Engineer: The target is a STAS domain-containing protein from Methylophilus: MTPEKFVAQITQQQNTLHFSGNLLIGNITETLNQLQTLRLEPPLSLDFSKVDEVDTVAVSLILEIQRQLNHQHTQASPVSVIGVPDNLRSLMQLYGVDEFLLN

The starting nanobody, numbered sequentially along its chain, is: EVQLVESGGRLVRTGGSLRLSCAASGSISSIVVIGWFRQAPGKEREVVALILVFIDSTWHADFVKGRFTISRDNAKNTVYLQMNSLKPEDTAVYYCAAHLWGARGMYWGQGTQVTVSS

Backbone model:
């Protein structure tokens, strides 16, 4: 039986990163470590349809991914986010970064 | 609860520079996101730059990238926005805003006016 805090998992298929588990403050360091092992290429999609729980760190993760793309590529397109849970959408709107939801 | 007090907004010429300050007080240990928003007359408020406190990272909107830099001084509980290469379209009221852990919305400062003349 897994602990109450699930470890977030990232799998990559072509230009889509698939997230599963939880994206919470308690596991963000592990999630960022997994991100570092991936080669990010635009156009990039982020699929949250298998994520169970999120807090503010999920928005931070999206913004950090975009920052890394922009650093590695001179004109990276905005990432597309799909399968977005309602509270992640609300947090993105609260911080004013809901333009990622349009892509 | 937090209190956010902006300062530093004034009239500057195109190409000029300006630094805005946001002094935070109150329950500042609960801040998870803090940053700058702006609202020009007749336009919607838009995000300028954010500090993502728990991953110790910053983010800047594309329209200010290379010109504006957000930073903080933890000893003074102050967040800054360094604005360089100012353009008339940067004219707006600039707001400091923070999201506290568990809060439903942002806490907002009263705003500081920045005006960039031709």
């Amino acid at each position: 039986m897994t602990p109450e805090k699930f470890v977030a998992q990232i799998t990559q298929q072509q230009n889509t990163l698939h997230f599963s588990g939880n994206l919470l403050i308690g596991n963000i360091t592990e999630t960022l470590n997994q991100l570092q092992t991936l080669r990010l290429e635009p156009p990039l999609s982020l699929d949250f349809s298998k994520v169970d729980e999120v807090d503010t760190v999920a928005v931070s993760l999206i913004l950090e991914i975009q920052r890394q793309l922009n650093h590695q590529h001179t004109q990276a397109s905005p990432v597309s986010v799909i399968g977005v849970p309602d509270n992640l959408r609300s947090l993105m709107q609260l911080y004013g970064v809901d333009e990622f939801l349009l892509n | 609860e937090v209190q956010l007090v902006e300062s530093g907004g004034r009239l500057v010429r195109t190409g000029g520079s300006l630094r805005l300050s946001c002094a935070a007080s109150g329950s500042i240990s609960s801040i998870v996101v803090i940053g700058w928003f702006r609202q020009a007359p007749g336009k919607e408020r838009e995000v300028v730059a954010l500090i993502l406190v728990f991953i110790d990272s910053t983010w800047h909107a594309d329209f200010v990238k290379g010109r504006f830099t957000i930073s903080r001084d933890n000893a003074k509980n102050t967040v800054y926005l360094q604005m360089n290469s100012l353009k008339p379209e940067d004219t707006a009221v600039y707001y400091c805003a923070a999201h506290l852990w568990g809060a439903r919305g942002m806490y907002w400062g009263q705003g500081t006016q920045v005006t960039v003349s031709s």

Analyst: Every structure and outcome here reflects a computed view of the interface, not a laboratory measurement.

Engineer: The first step is H99Q in CDR3. The binder's H99 rests against target L94 and Y95 and hydrogen-bonds to Y95. Does the mutation help or harm predicted binding?

Analyst: It harms it badly, and the variant has no reliable placement on the target. Glutamine can still form hydrogen bonds, so the shape of the histidine ring probably matters as well as its polarity.

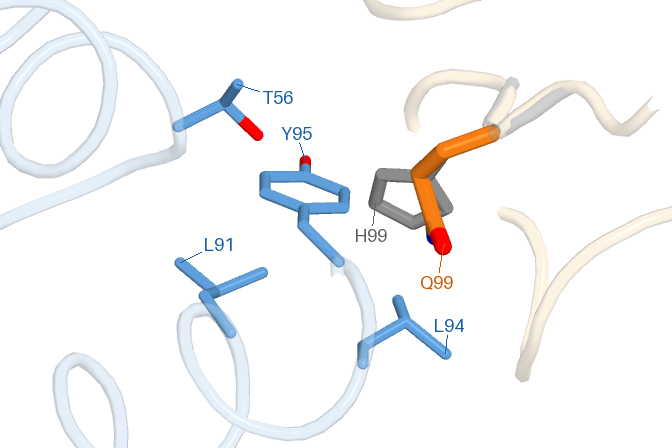
H99Q on the earlier pose near target T56, L91, L94 and Y95, with the old side chain gray, the new one orange and target residues blue. These views use one predicted model apiece and draw its polar contacts as dashes; the text follows the consensus of the predictions, so the two can differ.

Engineer: M106, also in CDR3, lies against the same two target residues, L94 and Y95. Does M106F raise predicted binding?

Analyst: It doesn't; it lowers it sharply. No dependable bound structure emerges. A rigid aromatic ring may be unable to fit where flexible methionine does.

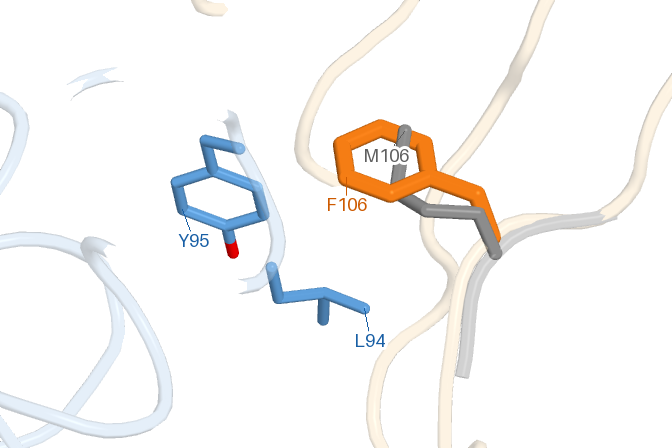
M106F on the earlier pose, beside target L94 and Y95.

Engineer: In CDR2, L50 grazes target L63, Y95 and V97, while F54 contacts target I25 and V57. Is L50I with F54T expected to outperform the running best?

Analyst: No, it is predicted to underperform. The binder sits differently, with I50 against target I25, and T54 touching target L63 and hydrogen-bonding to E64. These contacts may not repay the loss of the original hydrophobic fit, though the two mutations can't be separated.

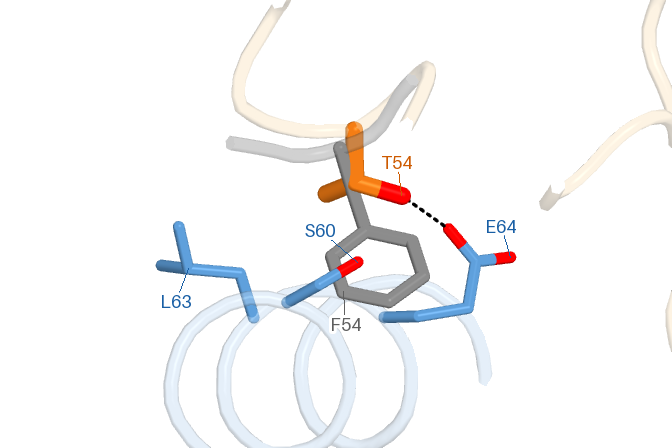
F54T near target S60, L63 and E64, with the old binder laid onto the new pose.

Engineer: V32 in CDR1 touches target T56, and W59 in CDR2 covers target L63 and V97. Which way does modelled affinity move with V32I and W59Y?

Analyst: Steeply downward, and the binder's position becomes uncertain. Isoleucine might crowd T56, or tyrosine might cover too little of the hydrophobic patch. Either or both could be responsible.

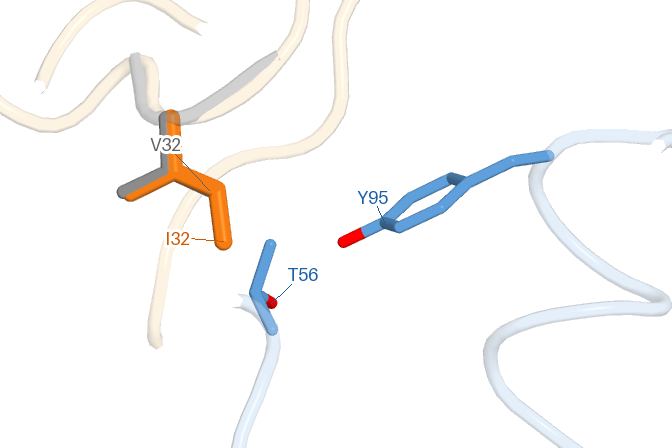
V32I on the earlier pose, near target T56 and Y95.

Engineer: In CDR3, W101 leans on target I25 and D55, and A103 has no lasting contact. Do W101S and A103G together help or harm predicted binding?

Analyst: They harm it greatly, leaving no trustworthy arrangement to inspect. Removing a large ring while adding a flexible glycine may loosen the loop, but this doesn't show that either mutation is harmful alone.

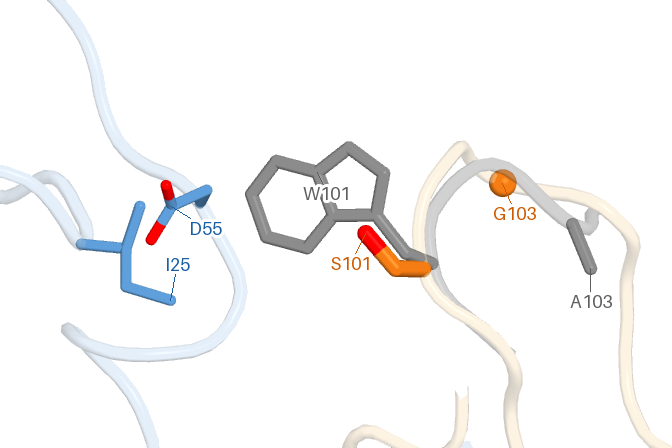
W101S and A103G on the earlier pose, with target I25 and D55.

Engineer: This step pairs V32P, at the contact with target T56, with H99L, at the contact with target L94 and Y95. Does it raise computed binding?

Analyst: No, it lowers it a great deal, and the binder isn't placed with any certainty. Leucine cannot make histidine's hydrogen bond, and proline may distort CDR1. Both are plausible causes.

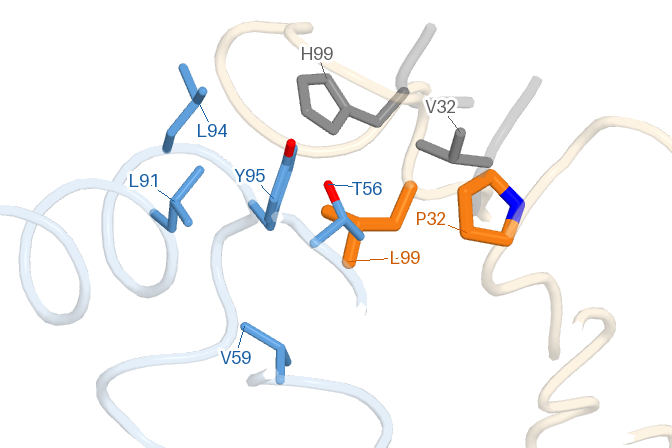
H99L and V32P with target T56, V59, L91, L94 and Y95.

Engineer: H99M alone replaces that histidine, with its packing and its hydrogen bond to target Y95. Is the variant predicted to beat the running best?

Analyst: No, it falls far short, with no convincing docked arrangement. Neither polar glutamine nor hydrophobic methionine substitutes, which suggests the site favors a compact ring that can also hydrogen-bond.

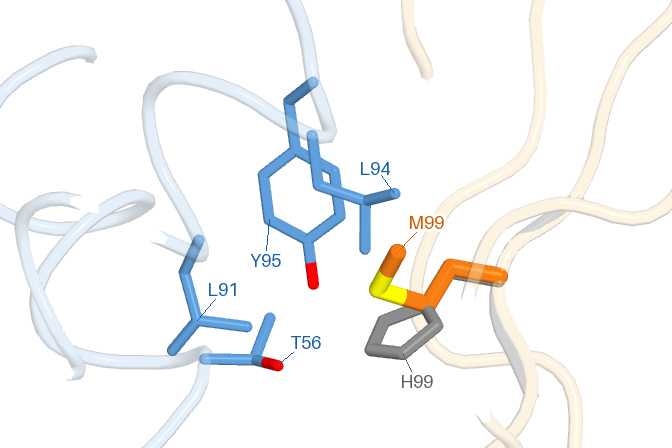
H99M on the earlier pose, among target T56, L91, L94 and Y95.

Engineer: The binder's F54 meets target I25 and V57, and its M106 meets target L94 and Y95. Where does predicted affinity go with F54Y plus M106F?

Analyst: Far down, and the new contacts can't be read reliably. M106F was already very damaging alone and could account for this, so we learn little about tyrosine at 54.

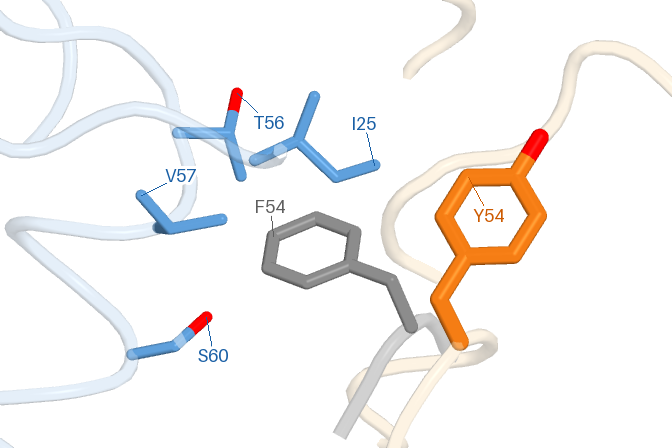
F54Y on the earlier pose, near target I25, T56, V57 and S60.

Engineer: L52 in CDR2 sits against target S60 and L63. Does L52R, combined with M106Y at the contact with target L94 and Y95, help or harm modelled binding?

Analyst: It harms it severely, and no clear binding mode remains. Arginine may bring a charge into a close-packed spot, while tyrosine may repeat phenylalanine's difficulty at 106. The starting design is still the running best.

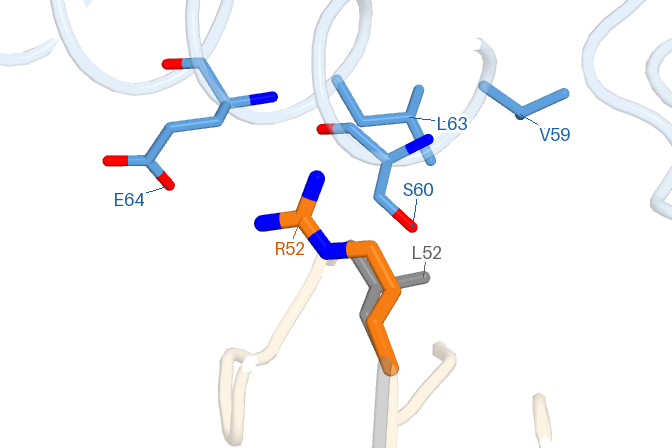
L52R on the earlier pose, near target V59, S60, L63 and E64.

Engineer: R104 in CDR3 only brushes target L94, while M106 presses on both L94 and Y95. Do R104T and M106L raise predicted binding?

Analyst: They do, and both are carried into the new running best. T104 still only brushes L94, and L106 keeps methionine's partners, so the contacts don't explain the gain. A nonaromatic hydrophobic residue seems acceptable at 106, but neither mutation can take sole credit.

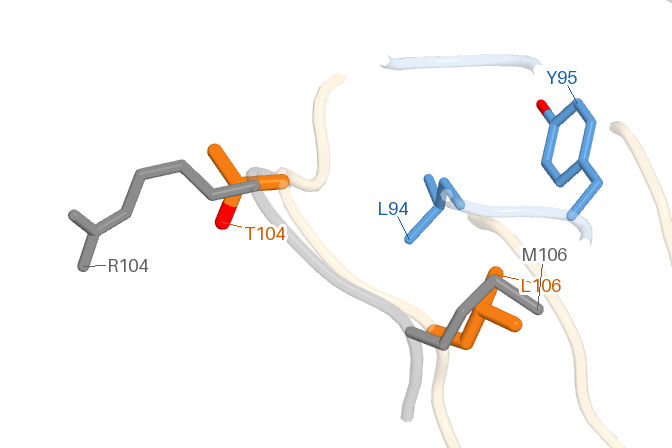
M106L and R104T beside target L94 and Y95.

Engineer: In that design, W101 contacts target I25, D55 and T56, and L106 contacts target L94 and Y95. Is W101S with L106M expected to outperform the running best?

Analyst: Yes, it is predicted to bind better, and both mutations stay. S101 just grazes I25, while the restored M106 lies against L94 and Y95. Lost packing doesn't explain an improvement, but the tryptophan appears dispensable here. The earlier W101S variant had G103 and R104, so the surrounding loop probably matters.

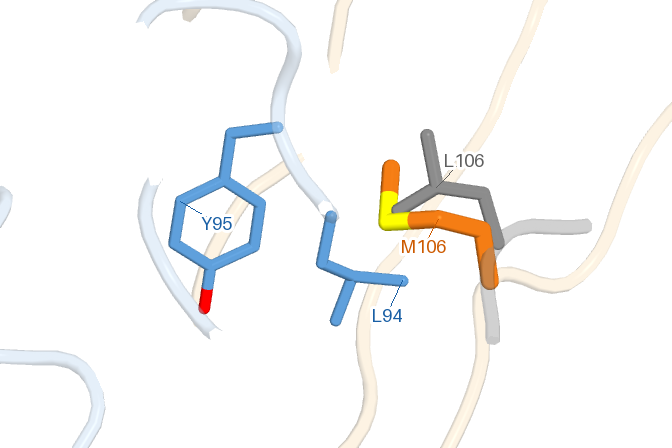
L106M beside target L94 and Y95.

Engineer: The binder's T104 makes only glancing contact with target L94. In which direction does T104W move computed affinity?

Analyst: Downward, by a wide margin. The binder no longer has a well-defined placement. Tryptophan's bulk may crowd the target or reshape CDR3, so a light contact needn't mean there is room to fill.

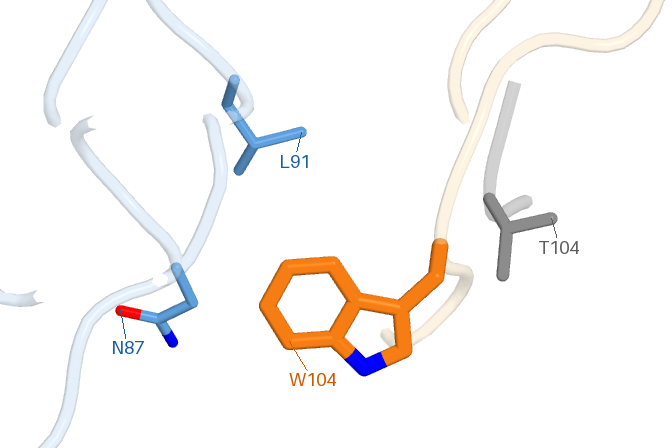
T104W near target N87 and L91.

Engineer: In CDR2, V53 has no consistent target contact, and F54 now rests on target I25 only. Do V53P and F54G help or harm predicted binding?

Analyst: They do substantial harm. The binder adopts another orientation, and neither new residue holds a contact. Glycine removes the hydrophobic side chain, and proline beside it may alter the loop's turn.

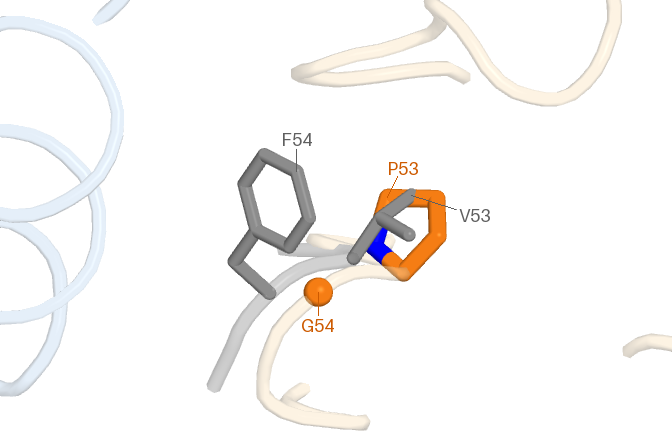
F54G and V53P, with the old binder laid onto the new pose and no target residue near enough to draw.

Engineer: F54I alone changes that same contact with target I25. Does it raise modelled binding?

Analyst: It does, and it joins the running best. I54 reaches both I25 and V57 on the target, and the binder's framework residue A61 gains a contact with target F100. The branched side chain probably fits this hydrophobic patch better than the ring and lets the binder settle. Threonine and glycine, each tried with another mutation, offer much less hydrophobic surface.

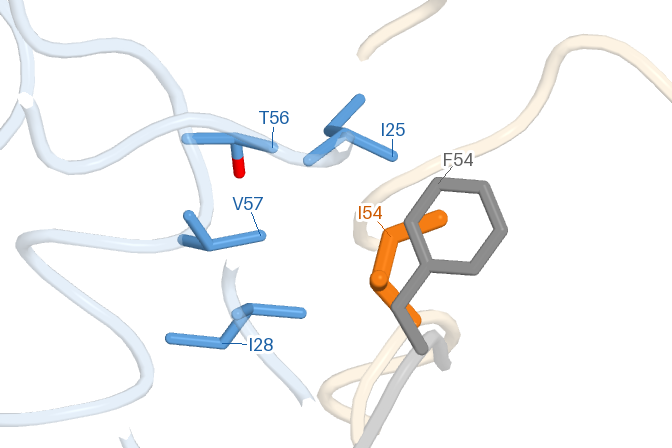
F54I among target I25, I28, T56 and V57.

Engineer: The binder's L50 now skims target Y95 and V97, and I55, also in CDR2, lies against target L32, S60 and E64. Is L50I with I55T predicted to surpass the running best?

Analyst: No, it trails far behind. I50 keeps the same faint contacts, while T55 touches and hydrogen-bonds to S60 alone. The binder's L52 trades target L63 for V59, and its S57 loses a hydrogen bond to target E64. The new hydrogen bond seems a poor exchange for isoleucine's packing, although L50I may contribute.

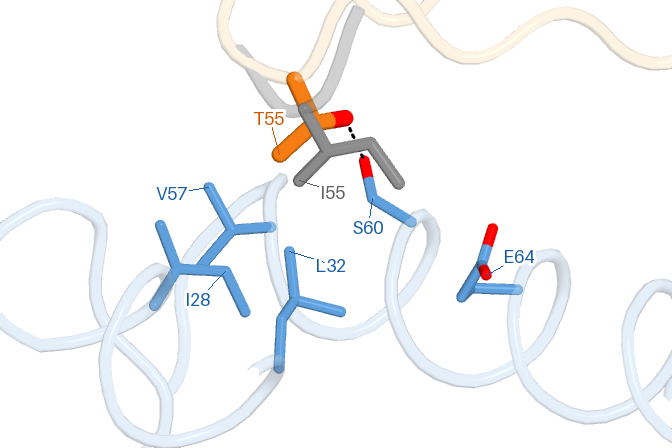
I55T with target I28, L32, V57, S60 and E64.

Engineer: In the running best, L52 still contacts target S60 and L63. Which way does expected affinity move with L52H?

Analyst: Strongly downward. H52 keeps both partners, but the binder's A61 loses target F100. The local contacts don't explain so large a drop. A polar ring may suit this spot poorly and shift the binder, which would be consistent with the arginine variant.

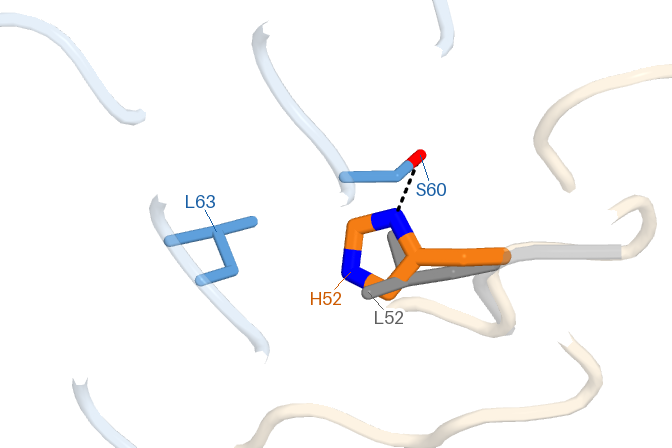
L52H beside target S60 and L63.

Engineer: Which design is best overall?

Analyst: The one carrying F54I, W101S and R104T, with methionine back at 106. It is predicted to bind far better than the start, and its interface is modelled with confidence. Its sequence is: EVQLVESGGRLVRTGGSLRLSCAASGSISSIVVIGWFRQAPGKEREVVALILVIIDSTWHADFVKGRFTISRDNAKNTVYLQMNSLKPEDTAVYYCAAHLSGATGMYWGQGTQVTVSS

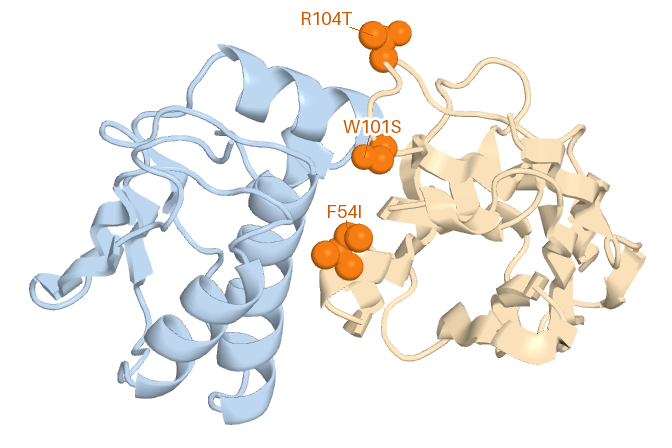
The whole final complex, with the target pale blue, the binder pale orange and side chains that differ from the start as orange spheres.

Engineer: What does this target want from a binder?

Analyst: The predictions favor well-fitted hydrophobic side chains on its helices, with a few hydrogen bonds. At target L94 and Y95, they favor histidine at binder position 99 and methionine or leucine at 106. In CDR2, they favor L52 against target S60 and L63, I54 against I25 and V57, and I55 against L32, S60 and E64.

The binder's W59 covers target L63, V97 and F100, and its V32 meets target T56, though neither was changed alone. Other contacts are modelled but untested: binder S57 hydrogen-bonds to target E64 and R67, binder V33 and F37 meet target Y95, and framework V47, A61 and F63 gather around target F100.

Small polar residues at 101 and 104 work together in the best design. The predictions disfavor aromatic rings at 106, tryptophan at 104, replacing H99, and polar or charged residues at 52. Less certainly, because the mutations came in pairs, they also disfavor threonine at 54 or 55 and new prolines or glycines in the binding loops.